# A helical minibinder against a carboxymuconolactone decarboxylase-like domain

The site posed a problem of mixed chemistry. Its helices displayed aliphatic side chains among polar and charged ones, so a binder had to cover nonpolar surface while accommodating groups that would otherwise face water. The target was a carboxymuconolactone decarboxylase-like domain-containing protein from the PVC group, and the starting binder had 93 residues. All structures and effects described here were computed, not measured.

Target sequence: MEAAEFASAKALDATREGPELADRERHLIGIAVTATRGCQICTGSRIERALQAGIPYESVRAAIDLTAAVNAGVTLRTAISGAEQYNIDKLCTGNECKA

Starting binder: SIDFDKLSEKELLKYAAAALKALVAAQQGDSDIDIDEEYESIDEDSEEDEEYIEWAEALAKTFKKLLGPDMSDKRALKLLALIVKAQAEEAIS

Here is the predicted structure of the unmutated complex.
Amino acid sequence: MEAAEFASAKALDATREGPELADRERHLIGIAVTATRGCQICTGSRIERALQAGIPYESVRAAIDLTAAVNAGVTLRTAISGAEQYNIDKLCTGNECKA
Amino acid sequence: SIDFDKLSEKELLKYAAAALKALVAAQQGDSDIDIDEEYESIDEDSEEDEEYIEWAEALAKTFKKLLGPDMSDKRALKLLALIVKAQAEEAIS
């Protein structure tokens, strides 16, 4: 299984080479991808390079917060949609639930 | 291919919504997703798609606040759309 076979690797490579994409966007997108994968070493390296390239710490933090919010939202949306499919709210009155 | 530099702020939000929708579908096991096609099919009058648009708007509001005043709204929205696209593509692959 080669890294080039992953859509995320191809998307990351495209952002590196795109003439319309500023260096800031490229760095922040890369951090988002490696953080989503859970690669601590990759993410640490990309954060360091972003800061060395002059990207403000608050921009790096904002990109990471956005990435985390998206991942958290997927989790919440999965729970909400599953509960709707099973009519879970109709089993409950306030905090009292019937199985 | 979609040229993000030619998209309006509203269109960038629609793209982010499509990417969020693709991400949710991919996490549920759907592997046959094309985000650009999802973007072109987003229907603002659909209740489901409106929920994704509202989610993208909420993310954008917080993201722009965290980025601070030195980044233009359009540049912040472009970055939002590209980050969510990259996350969705990671989930699809």

Each candidate was built on the best design so far, called the reference, and compared with it.

## Helix 4 at position 87

With Q87->H, the binder was predicted to bind far less avidly, and the replacement was dropped. The glutamine had hydrogen-bonded to target T36, N71 and the backbone of T67, while lying against T67 and V70. The histidine variant yielded no reliable model of the complex; a rigid, polar ring may have fitted this pocket poorly.

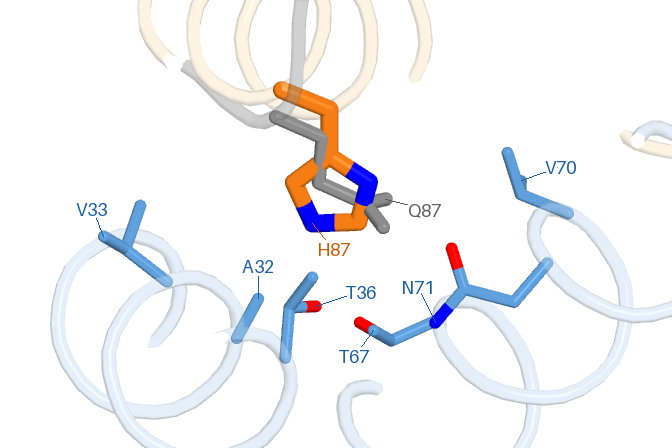
Q87->H near target T36, T67, V70 and N71, with the old side chain gray, the new one orange and target residues blue. Only one of the repeated predictions is pictured each time, with dashes for its possible hydrogen bonds; some don't hold up in repeat predictions, and the text doesn't count them.

The Q87->M variant was computed to bind far more tightly and became the reference. Methionine gave up the hydrogen bonds but still rested on target T67 and V70, and binder L59 now reached V70 too. Burying a polar amide costs hydration, so a flexible nonpolar chain probably filled the space more cheaply.

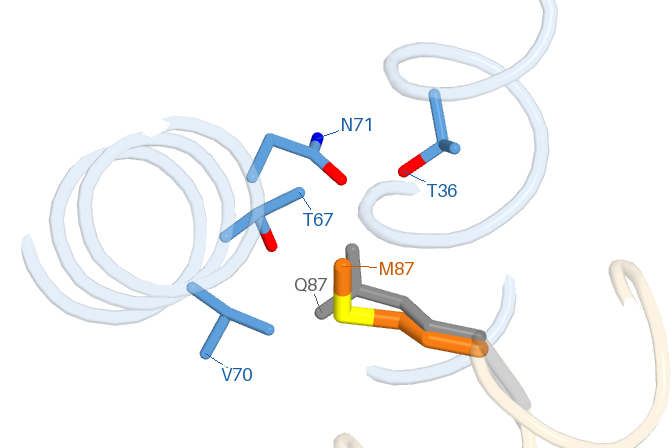
Q87->M with target T36, T67, V70 and N71.

## Along the target helix from S59 to V74

In the models, F63->L seemed to bind much less strongly than the reference and was set aside. The phenylalanine, on helix 3, had covered target A62 and L66, whereas leucine reached only L66. Alanine offers a shallow surface, which a broad ring was presumably better able to span.

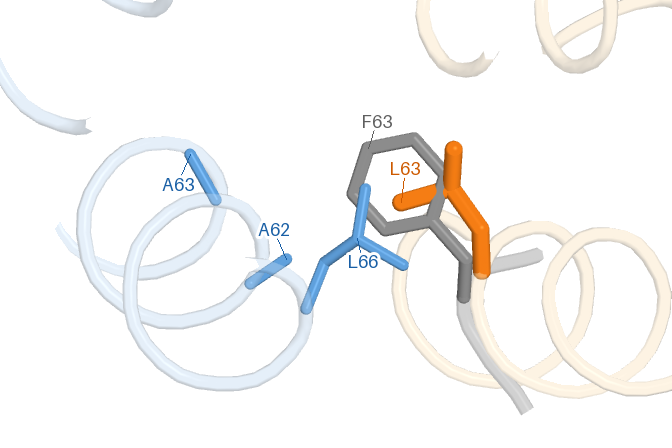
F63->L with target A62, A63 and L66.

With Q27->K, the binder was expected to bind much as before, so the reference stood. Both residues lay against target V74 from helix 1. The methylene groups common to their side chains may have mattered more than their polar tips.

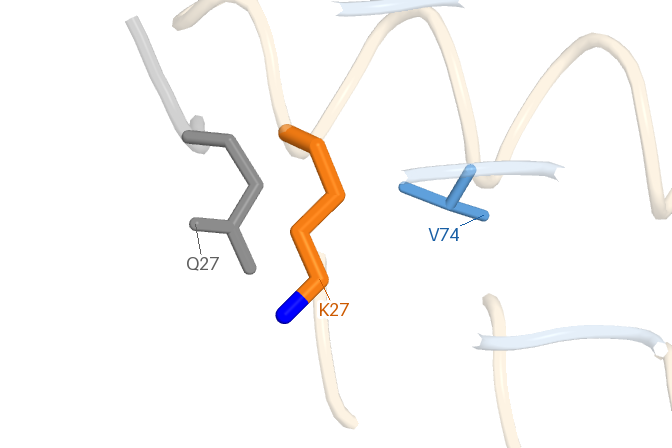
Q27->K beside target V74.

The M87->I variant was predicted to bind about as tightly as the reference, which kept its methionine. Isoleucine preserved the packing on target T67 and V70. Elsewhere, binder E51 formed a salt bridge with target R77, and binder L59 and L82 reached target A69 and E25, respectively, without net benefit. The pocket apparently accepted a branched aliphatic chain as readily as a straight one.

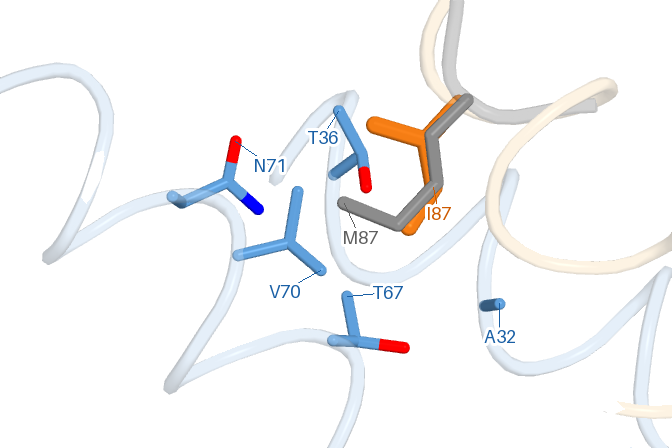
M87->I with target A32, T36, T67, V70 and N71.

Modelled binding appeared weaker with L67->T, which was not kept. The leucine, on helix 3, had reached target S59 and A62, but threonine only grazed A62. The shorter, more polar side chain probably left this patch uncovered.

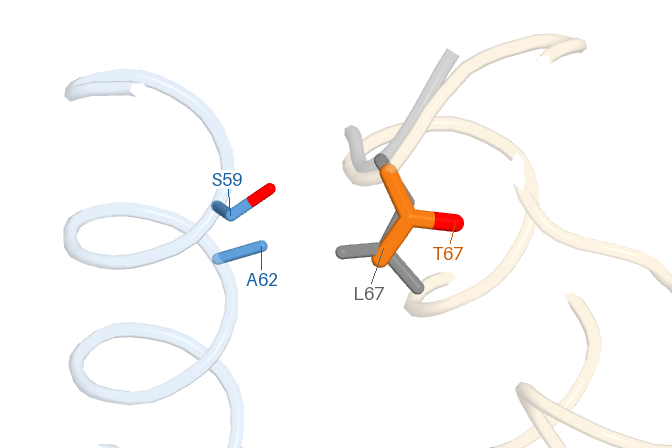
L67->T with target S59 and A62.

With M87->S, predicted avidity fell steeply, and the candidate was discarded. Methionine had lain on target T67 and V70, whereas the serine variant could not be placed on the target with confidence. Serine was probably too small and polar for a pocket that suited methionine and isoleucine.

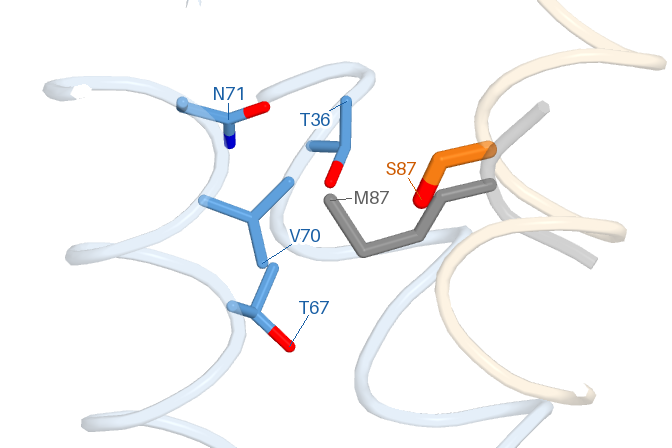
M87->S with target T36, T67, V70 and N71.

The L59->K variant was computed to bind far less tightly and was rejected. Leucine had sat on target L66 and V70, while lysine merely brushed L66 and A69. Binder K78 also lost its salt bridge to target E25, and binder D3 and D5 approached the like-charged target E20. An ammonium group over nonpolar surface likely disturbed the seating of the whole binder.

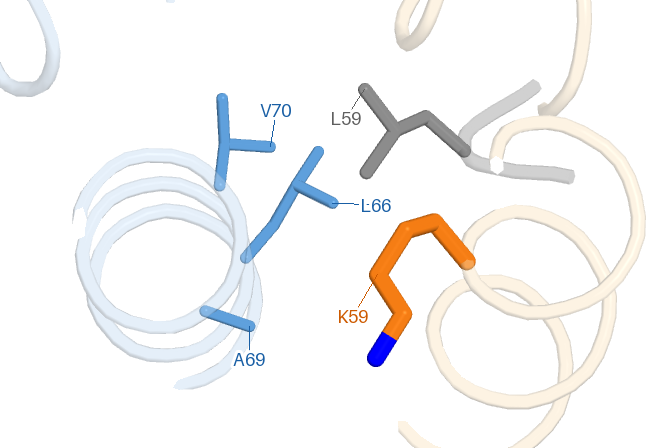
L59->K with target L66, A69 and V70.

## The faces of helices 1, 3 and 4

The candidate combining L20->F, K78->N and M87->I seemed, by prediction, to bind less strongly, and the reference was retained. On helix 1, L20 had touched target V70, but F20 lay on G73, V74 and R77. Binder W55 lost target G73 and R77 and shifted onto V70, which binder L59 no longer reached. N78 forfeited the salt bridge to target E25, while I87 kept target T67 and V70 and added A32. New contacts from binder V24 and E51 to target R77 did not compensate. Since M87->I alone had been neutral, suspicion fell on the other replacements, whose effects could not be separated.

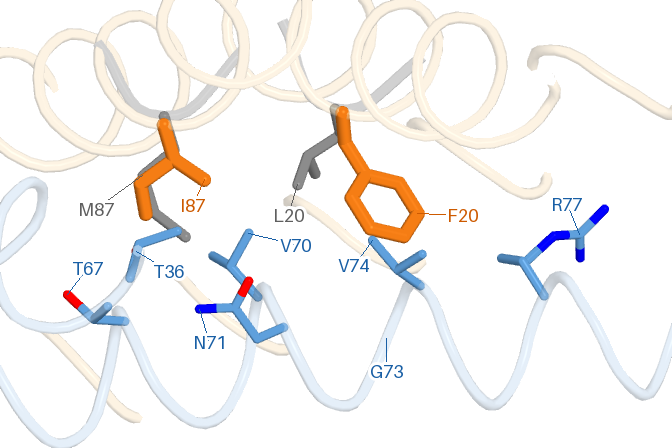
M87->I and L20->F with target T67, V70, G73, V74 and R77.

With W55->M, the binder was expected to bind far less avidly, so tryptophan stayed. The indole, on helix 3, had spread across target G73, V74 and R77, whereas methionine touched only G73. Binder L20 lost target V70; binder V24 gained target V74 and R77, and binder E51 paired with R77. Glycine leaves a flat opening on a helix, and a wide ring probably covered it better than a narrow chain could.

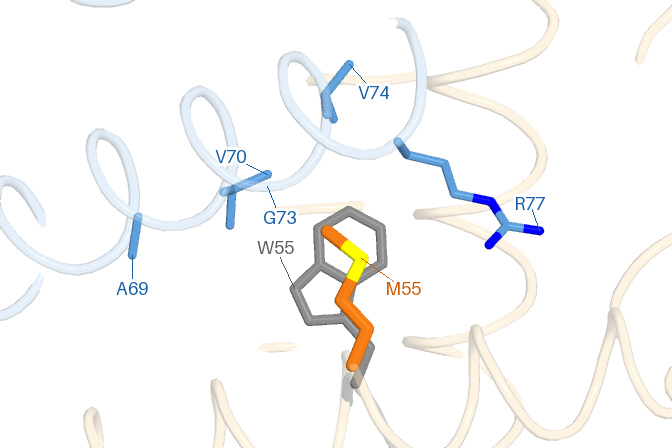
W55->M with target G73, V74 and R77.

The variant carrying L20->R, L82->N and A86->M was predicted to bind far less tightly and was dropped. In the reference, binder L20 had rested on target V70 and binder L82 on target I29, while binder A86 skimmed target I29 and V33. No dependable complex emerged for the variant. Polar groups on aliphatic patches, or crowding at position 86, could have been responsible, but no single cause was isolated.

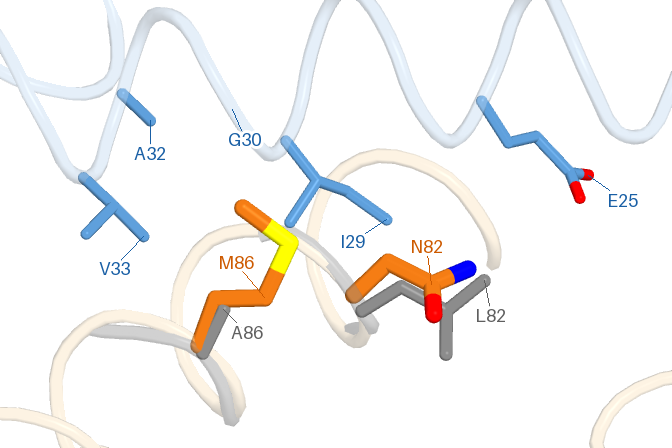
L82->N and A86->M, overlaid on the reference's pose, with target E25, I29, A32 and V33.

Computed binding appeared much weaker with I83->M, which was not adopted. The isoleucine, on helix 4, had bridged target I29 and L66, but methionine met A32 instead. Binder L20, F63 and L66 lost target V70, A62 and D65, respectively, despite gains from binder E51 to target R77 and binder L79 to target I29. Unlike position 87, this position seemed to depend on isoleucine's branched shape.

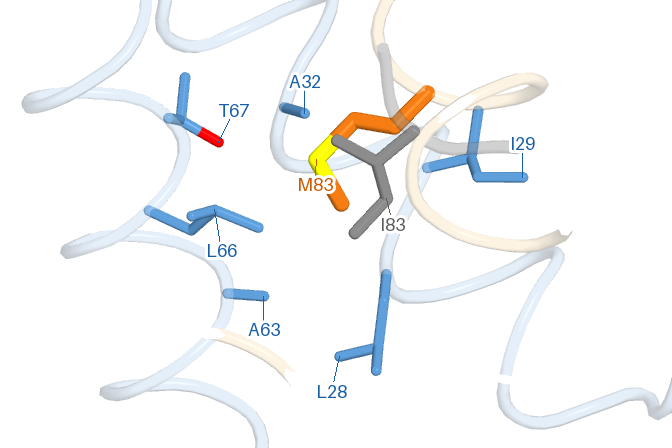
I83->M with target I29, A32 and L66.

## The rim and the flank of helix 4

With Q27->K, E38->I and L66->A together, the binder was predicted to bind more avidly, and all three passed into the new reference. Position 27 still lay on target V74, and position 38, on helix 2, made no lasting target contact before or after. Binder L66 had touched target A62 and D65; alanine kept only A62. Withdrawing a leucine from beside a carboxylate may have helped, and Q27->K alone had been neutral, but the contacts did not identify the source of the gain.

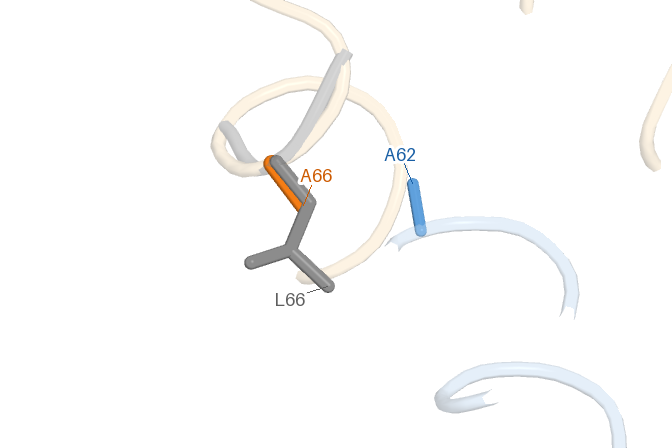
L66->A beside target A62, with the previous binder overlaid on the new pose.

The R75->Q variant was computed to bind more tightly and became the reference in turn. The arginine, on helix 4, had stood close to target R24, while glutamine made no persistent target contact. Relief of repulsion between positive charges was the likely explanation.

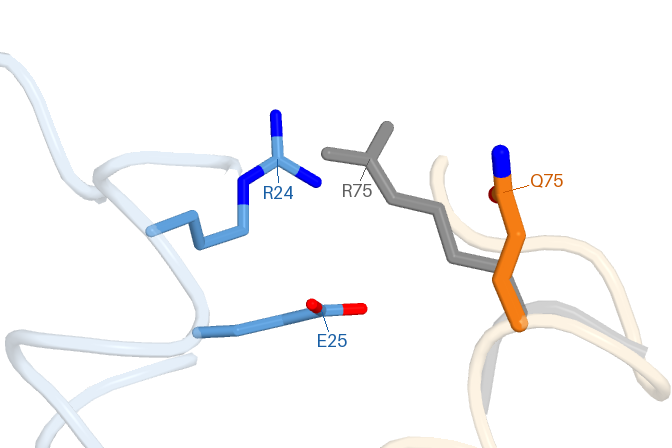
R75->Q with target R24 and E25.

In the models, L80->W seemed to bind far less strongly and was rejected. The leucine, on helix 4, had touched target L66. Tryptophan added V70, and binder Y52 gained target R77, but binder W55 lost target V70 and binder L59 lost target L66. The bulky ring apparently intruded on surface that helix 3 already covered well.

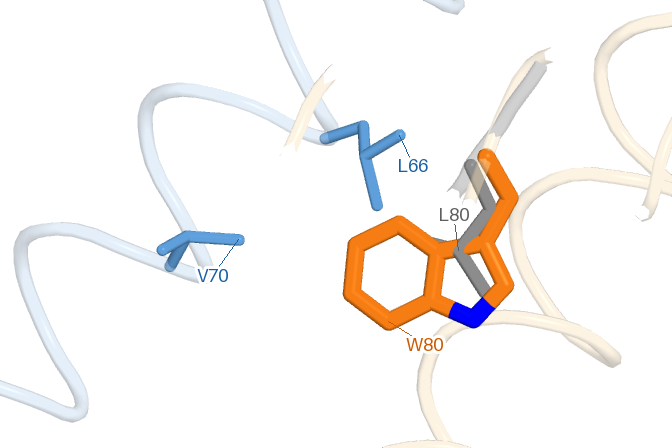
L80->W with target L66 and V70.

With L82->Q, the binder was expected to bind less avidly, so leucine remained. It had packed against target I29, and glutamine touched both I29 and E25. The wider reach probably did not repay the cost of placing an amide against a hydrocarbon side chain.

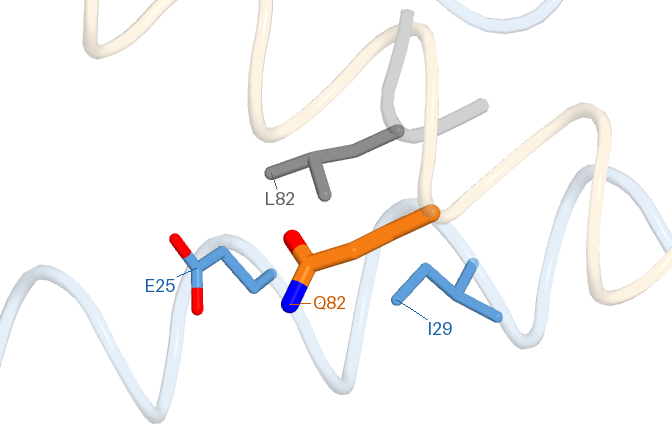
L82->Q with target E25 and I29.

The D5->Q variant was predicted to bind about as tightly as the reference and was not carried forward. The aspartate, in the N-terminal loop, had no stable target contact in the reference, while glutamine lay against target R16 and E17. Such peripheral contacts evidently added little.

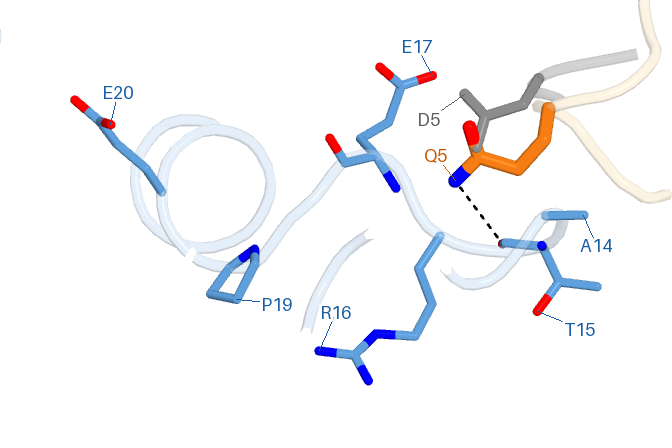
D5->Q with target R16, E17 and E20.

## What the target asked of a binder

The best design carried Q27->K, E38->I, L66->A, R75->Q and Q87->M. It was predicted to bind far more strongly than the starting binder, with a confidently modelled interface.

Final binder: SIDFDKLSEKELLKYAAAALKALVAAKQGDSDIDIDEIYESIDEDSEEDEEYIEWAEALAKTFKKALGPDMSDKQALKLLALIVKAMAEEAIS

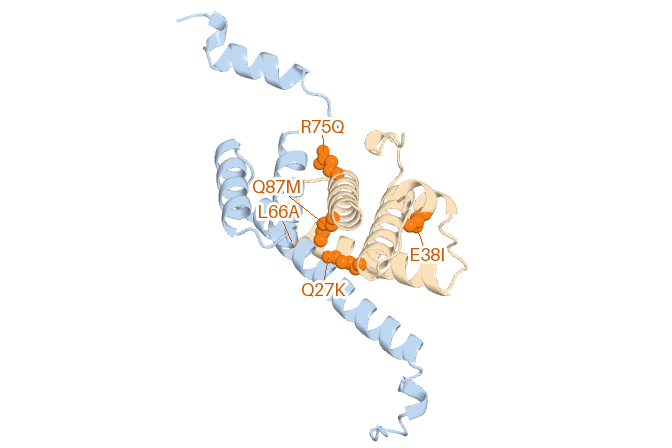
The final complex, with the target pale blue, the binder pale orange and side chains that differ from the start as orange spheres.

The predictions favored a closely fitted nonpolar core. On helix 3, this meant broad aromatic rings at binder W55, over target V70, G73, V74 and R77, and at binder F63, over target A62 and L66, supported by leucines at 59 and 67. On helix 4, it meant leucines at 80 and 82, isoleucine at 83 between target I29 and L66, and methionine or isoleucine at 87 against target T67 and V70.

At the rim, the models preferred neutral glutamine to arginine at binder position 75, near target R24, and tolerated replacements at 5 and 27. Binder K78 and E90 retained salt bridges to target E25 and R37, though neither was tested alone. The predictions counted against polar or charged groups on the aliphatic patches, smaller substitutes for the aromatic rings, and added bulk or altered shape where side chains already fitted closely.